# Tuning a minibinder against a Bacillales acetyltransferase

The target is ribosomal-protein-alanine N-acetyltransferase from Bacillales.

Target sequence: MAAMFSFDAFPRLETDRFILRKTEERDIADLYELYSDPEVVKYTPLHPLIDLDEARQEMNWHLEIFEQQVGIRWVIEDKASEKIIGTCGFLHYVKEYARTELGYDLAPAYWRCGIMSEVAVPIIAFGFNRMHLHCIEAKVDAANAASIGLLAKLGFKPASELKEYEFEKGQYIELLHFSMLRKEYRQLRFL

Starting binder sequence: MSKVEEFIAALKSLDPEDLTLETVARLVDKYLPGNENVYVRYRENPKSGGYSATVYDGRYILEEV

Computed backbone of the complex, before any changes:
Amino acid sequence: MAAMFSFDAFPRLETDRFILRKTEERDIADLYELYSDPEVVKYTPLHPLIDLDEARQEMNWHLEIFEQQVGIRWVIEDKASEKIIGTCGFLHYVKEYARTELGYDLAPAYWRCGIMSEVAVPIIAFGFNRMHLHCIEAKVDAANAASIGLLAKLGFKPASELKEYEFEKGQYIELLHFSMLRKEYRQLRFL
Amino acid sequence: MSKVEEFIAALKSLDPEDLTLETVARLVDKYLPGNENVYVRYRENPKSGGYSATVYDGRYILEEV
Repeated sequence: MAAMFSFDAFPRLETDRFILRKTEERDIADLYELYSDPEVVKYTPLHPLIDLDEARQEMNWHLEIFEQQVGIRWVIEDKASEKIIGTCGFLHYVKEYARTELGYDLAPAYWRCGIMSEVAVPIIAFGFNRMHLHCIEAKVDAANAASIGLLAKLGFKPASELKEYEFEKGQYIELLHFSMLRKEYRQLRFL
Repeated sequence: MSKVEEFIAALKSLDPEDLTLETVARLVDKYLPGNENVYVRYRENPKSGGYSATVYDGRYILEEV
């Protein structure tokens, strides 16, 4: 039997171009550069970071959700530059329902086709194969066409059962819900 | 008591029938004008009739109603 994942060691993943790993103190400057860019946070409720203390808070959030066993957020290290260019992972993990939410942020220079797919695929596989998830969800600002396109490309389906709105940055927006079920994931792998 | 704490208290004091998008919008406008870090998600399920609101500070959940 394959060993079940547990939150005793942060899982490291690797792709051709990227290392997916636990954030560390040395990442704070890169996290600041990433999240201080208005384009990175454009479709999020976050404001661009204004100092390194806020970037440390972002690092602490990564560490805390893993320690509390409610999420796993990888930093995306570009092997070529050794810089953190984004983050991707799971939040709001509910063990008894085997369900989690996928979230990600990427520097605008890396919004080219294929980069987030290269990162998200092994993370989704980890969720279904190692965490034994039944469902991965994603919530996306209805105006975020790039993210909607990415989720469709990854095989997520619209989930229309709920209406959800977010009051942020002096406005409210509609959040679209997407999901991928374990059985749908297994079908994609064999096709 | 901070404006965020007053907002959460007002949200928690609502009868379930008053937890609506309109009421949440009014409370946000009243207590959180210009607040850059706190945001609210309001969820409704038209089929089941369930409603909820979650108050966030950046990445962190402050309260669920």

All structures and binding effects here are computational predictions, not experimental measurements.

## 1. Variant Y42M

Q: How is the binder with Y42M predicted to bind compared with the starting design?

A: Far more tightly, so it becomes the parent, the design that further changes build on. In the binder's first strand, Y42 and M42 both make a backbone hydrogen bond with target Y165, but methionine also rests against target Y172. Binder L21 gains a hydrogen bond to Y172 and binder Y51 meets Y165, while some packing on target F167 is lost. A flexible side chain probably lets this region settle better than a ring does.

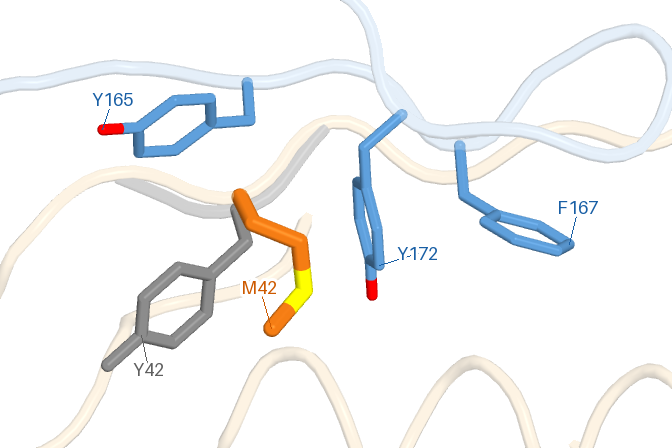
Y42M near target Y165, F167 and Y172, with the old side chain gray, the new one orange and target residues blue. The close-ups each come from a single predicted structure, whose polar contacts are dashed; only those that persist from model to model count as bonds in the text.

## 2. Variant L21P

Q: Does L21P make the binder less effective at binding?

A: Yes, it is predicted to be far less effective, and the parent stays. In the binder's second helix, L21 touches target Y165 and Y172 and makes a backbone hydrogen bond to the latter. Proline keeps only the Y172 packing. Its short reach and constrained backbone may both contribute.

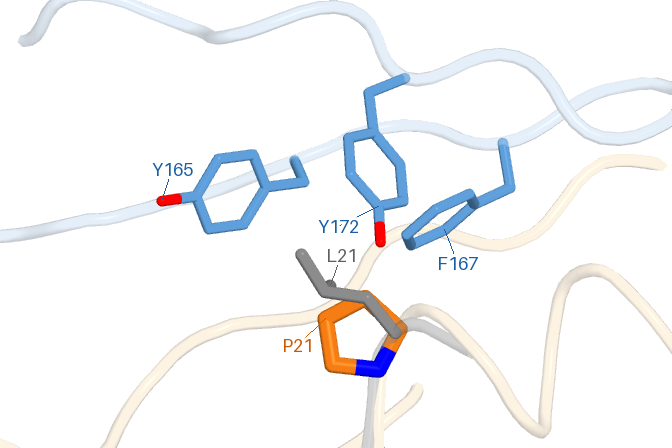
L21P beside target Y165, F167 and Y172.

## 3. Variant V28T

Q: How would V28T alter engagement with the target?

A: Predicted engagement is about the same, and the change is not kept. This second-helix position trades packing against target F167 for hydrogen bonds to the backbone of target E168 and G170. Binder L21 and V24 now touch F167, perhaps compensating. L21 also loses its hydrogen bond to target Y172, suggesting that bond is dispensable.

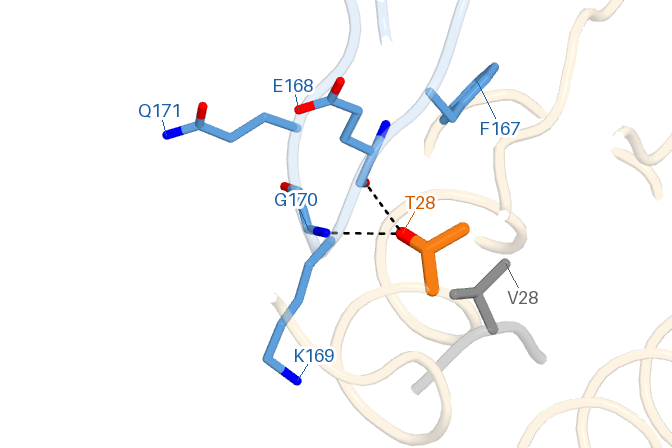
V28T beside target F167, E168, K169 and G170.

## 4. Variant V40S

Q: Is V40S bad news for binding?

A: Yes, predicted binding is far worse, so V40 stays. This first-strand residue pairs its backbone with target F167. The variant cannot be placed reliably on the target, so contacts offer no explanation. Valine favors strands more than serine does and may keep this segment in shape.

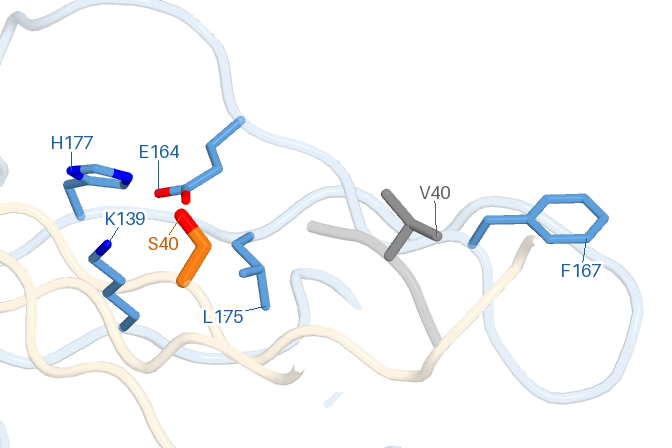
V40S laid onto the parent's pose, near target K139, E164, F167, L175 and H177.

## 5. Variant Y60D

Q: Does Y60D disrupt association with the target?

A: Yes, modelled association is much weaker, and the parent stands. In the binder's third strand, Y60 lies against target W61 and hydrogen-bonds to target E64. Aspartate holds no lasting contact and may be repelled by E64. Neighboring binder R59 also loses its links to target Y35 and D105.

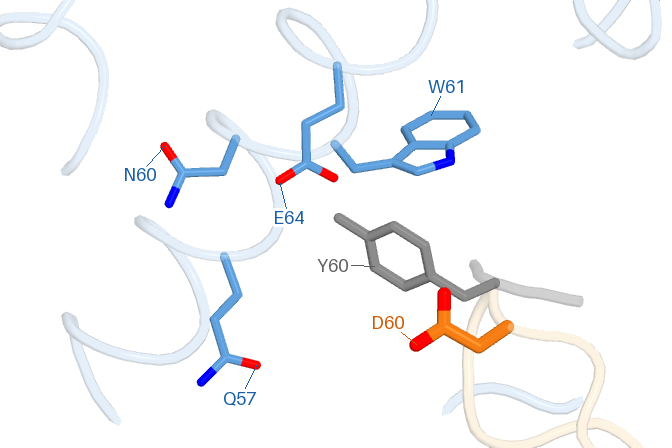
Y60D near target Q57, N60, W61 and E64.

## 6. Variant M42F

Q: How does the M42F variant bind compared with the parent?

A: It is predicted to bind far more weakly, so M42 remains. The backbone bond to target Y165 survives, but packing against target Y172 disappears. Phenylalanine and tyrosine both fare much worse than methionine, suggesting that a rigid ring fits poorly here.

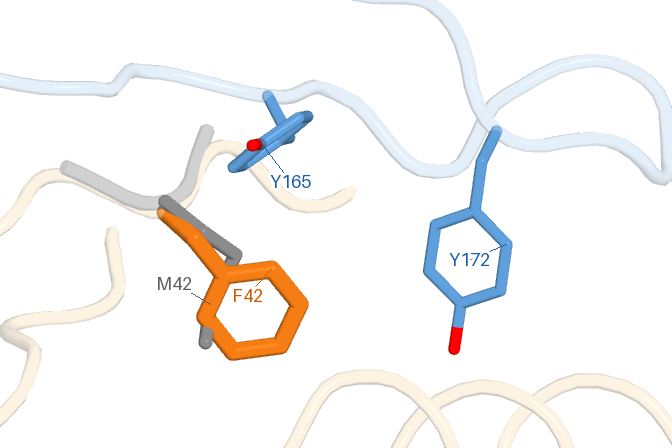
M42F beside target Y165 and Y172.

## 7. Variant E36R

Q: Does E36R make the binder less effective at binding?

A: No, it is predicted to be more effective, and this variant becomes the parent. The binder loop residue keeps its packing and backbone hydrogen bond with target H47. Arginine adds a hydrogen bond to the backbone of target P48 and a salt bridge with target E54. Offering a long, positive side chain to this acidic residue plausibly explains the gain.

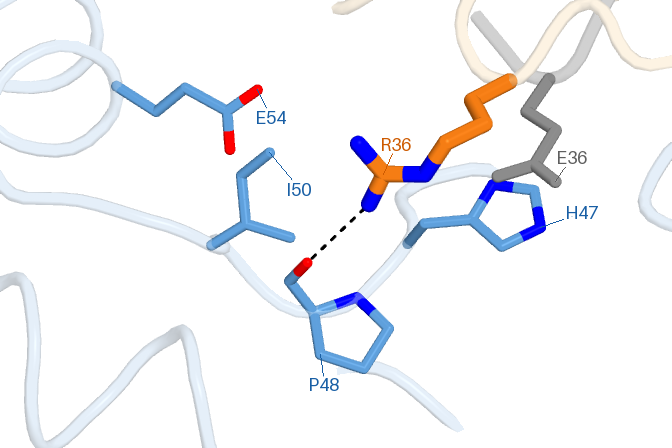
E36R near target H47, P48, I50 and E54.

## 8. Variant V24L

Q: How would V24L alter engagement with the target?

A: It greatly weakens predicted engagement and is dropped. In the binder's second helix, V24 only grazes target Y172. Leucine makes fuller contact, but binder M42 loses its own contact with Y172, and binder R43 loses a hydrogen bond to target S160. The extra bulk may crowd an already well-fitted region.

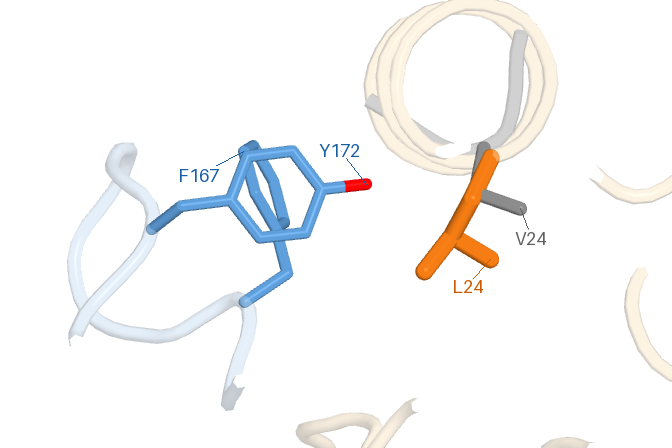
V24L beside target F167 and Y172.

## 9. Variant Y39R

Q: Is Y39R bad news for binding?

A: Yes, computed binding is weaker, so Y39 stays. Arginine preserves this first-strand position's packing against target P45, E166 and E168 and adds a salt bridge to E166. However, binder R41 stops packing against E166, and binder R36 loses its bridge to target E54. The new arginine may compete with R41 for the same partner.

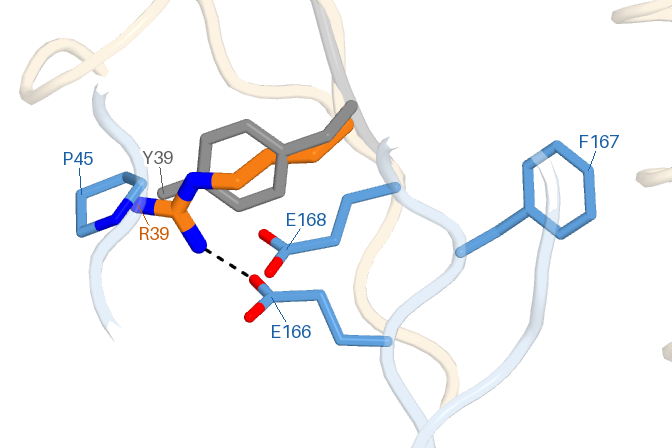
Y39R near target P45, E166, F167 and E168.

## 10. Variant K47R

Q: Does K47R disrupt association with the target?

A: No, predicted association is essentially unaffected, and the parent is retained. Neither side chain at this binder loop position makes a persistent target contact. Both are positive, so the target probably encounters little difference.

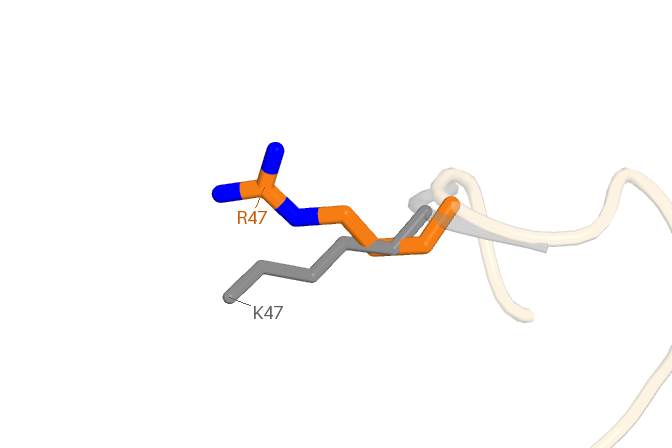
K47R, with no target residue close enough to draw.

## 11. Variant Y39F

Q: How does the Y39F variant bind compared with the parent?

A: It is predicted to bind about as well, and Y39 is kept. Phenylalanine lies against the same target residues, P45, E166 and E168. Together with the arginine result, this suggests that the ring suits the site and the hydroxyl adds little.

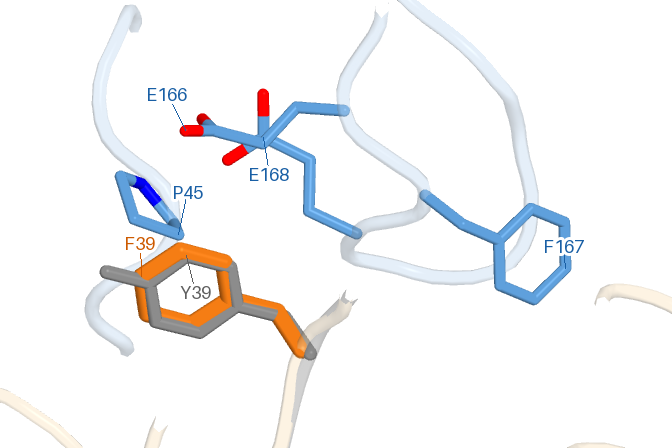
Y39F near target P45, E166, F167 and E168.

## 12. Variant V28A

Q: Does V28A make the binder less effective at binding?

A: No, it is predicted to be about equally effective, and the parent stays. Alanine still touches target F167, so this helix position seems tolerant of small side chains. Binder M42 loses its contact with target Y172 at no evident cost, so that contact alone may not explain methionine's advantage.

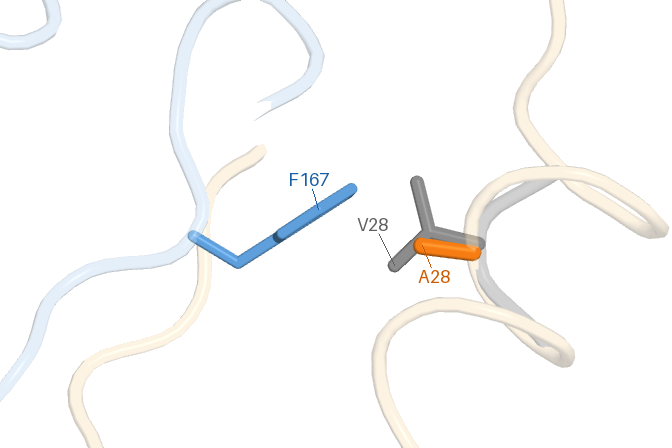
V28A beside target F167.

## 13. Variant Y60L

Q: How would Y60L alter engagement with the target?

A: It sharply weakens modelled engagement and is set aside. Leucine nestles against target W61, E64 and I65 but cannot reproduce tyrosine's hydrogen bond to E64. Binder R36 and R43 also lose hydrogen bonds to target H47 and S160, respectively. With aspartate also faring poorly, the site appears to favor a ring and a hydrogen-bond donor together.

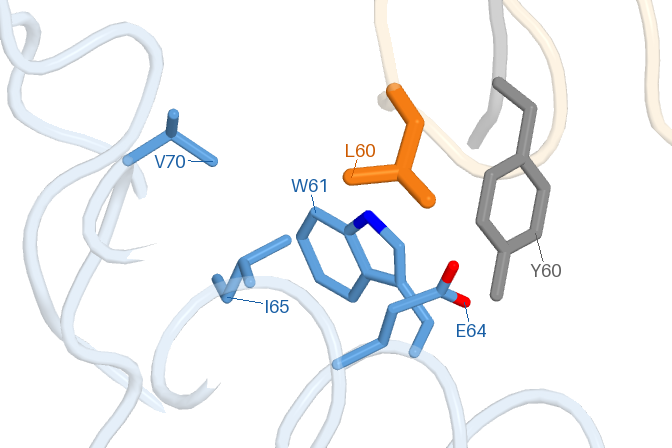
Y60L near target W61, E64, I65 and V70.

## 14. Variant R59N

Q: Is R59N bad news for binding?

A: Yes, binding is expected to be far weaker, so R59 stays. From a binder loop, arginine forms salt bridges with target E58 and D105 and leans on target W61, despite the positive target R73 nearby. The shorter, neutral asparagine touches target H92 instead, and the binder shifts position, losing contacts elsewhere while making others. R59 probably acts as an anchor.

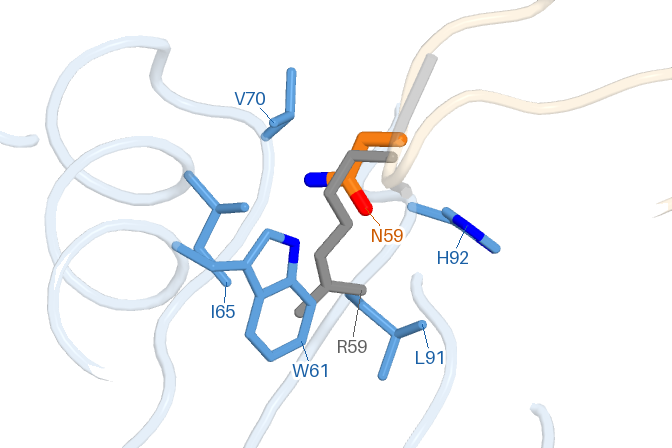
R59N, with the parent laid onto the new pose, near target W61, I65, V70, L91 and H92.

## 15. Variant G58M

Q: Does G58M disrupt association with the target?

A: Yes, predicted association is weaker, and the change is discarded. In a binder loop, G58 hardly reaches target L46. Methionine packs against target L46 and Q57, but binder R43 and E44 lose hydrogen bonds to target S160 and K163, respectively. The loop may need glycine's small size or backbone freedom.

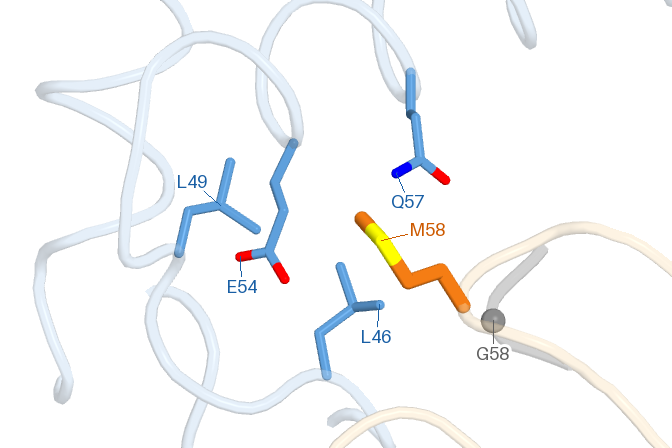
G58M near target L46, L49, E54 and Q57.

## The resulting design

The best design carries Y42M and E36R. It is predicted to bind far better than the start, with a confidently modelled interface.

Final binder sequence: MSKVEEFIAALKSLDPEDLTLETVARLVDKYLPGNRNVYVRMRENPKSGGYSATVYDGRYILEEV

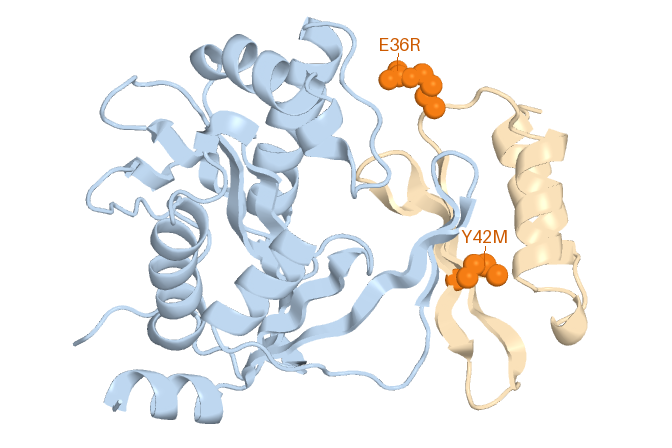
The final complex, with the target pale blue, the binder pale orange and the changed binder side chains R36 and M42 as orange spheres.

## What this target wants

The predictions favor a binder strand whose V40, M42 and E44 pair backbones with target F167, Y165 and K163. Along it, they prefer an aromatic ring at 39, valine over serine at 40 and flexible methionine over a ring at 42. In the binder's helix, leucine at 21 covers target Y165 and Y172, compact valine suits 24, and 28 accepts valine, threonine or alanine.

Elsewhere, they favor binder R36 facing target E54, binder R59 bridging target E58 and D105, and binder Y60 meeting target W61 and E64.

They disfavor replacing binder R59 or Y60, proline at 21, arginine at 39 and extra bulk at 24 or 58. A new local contact can come with weaker predicted binding when established contacts elsewhere give way.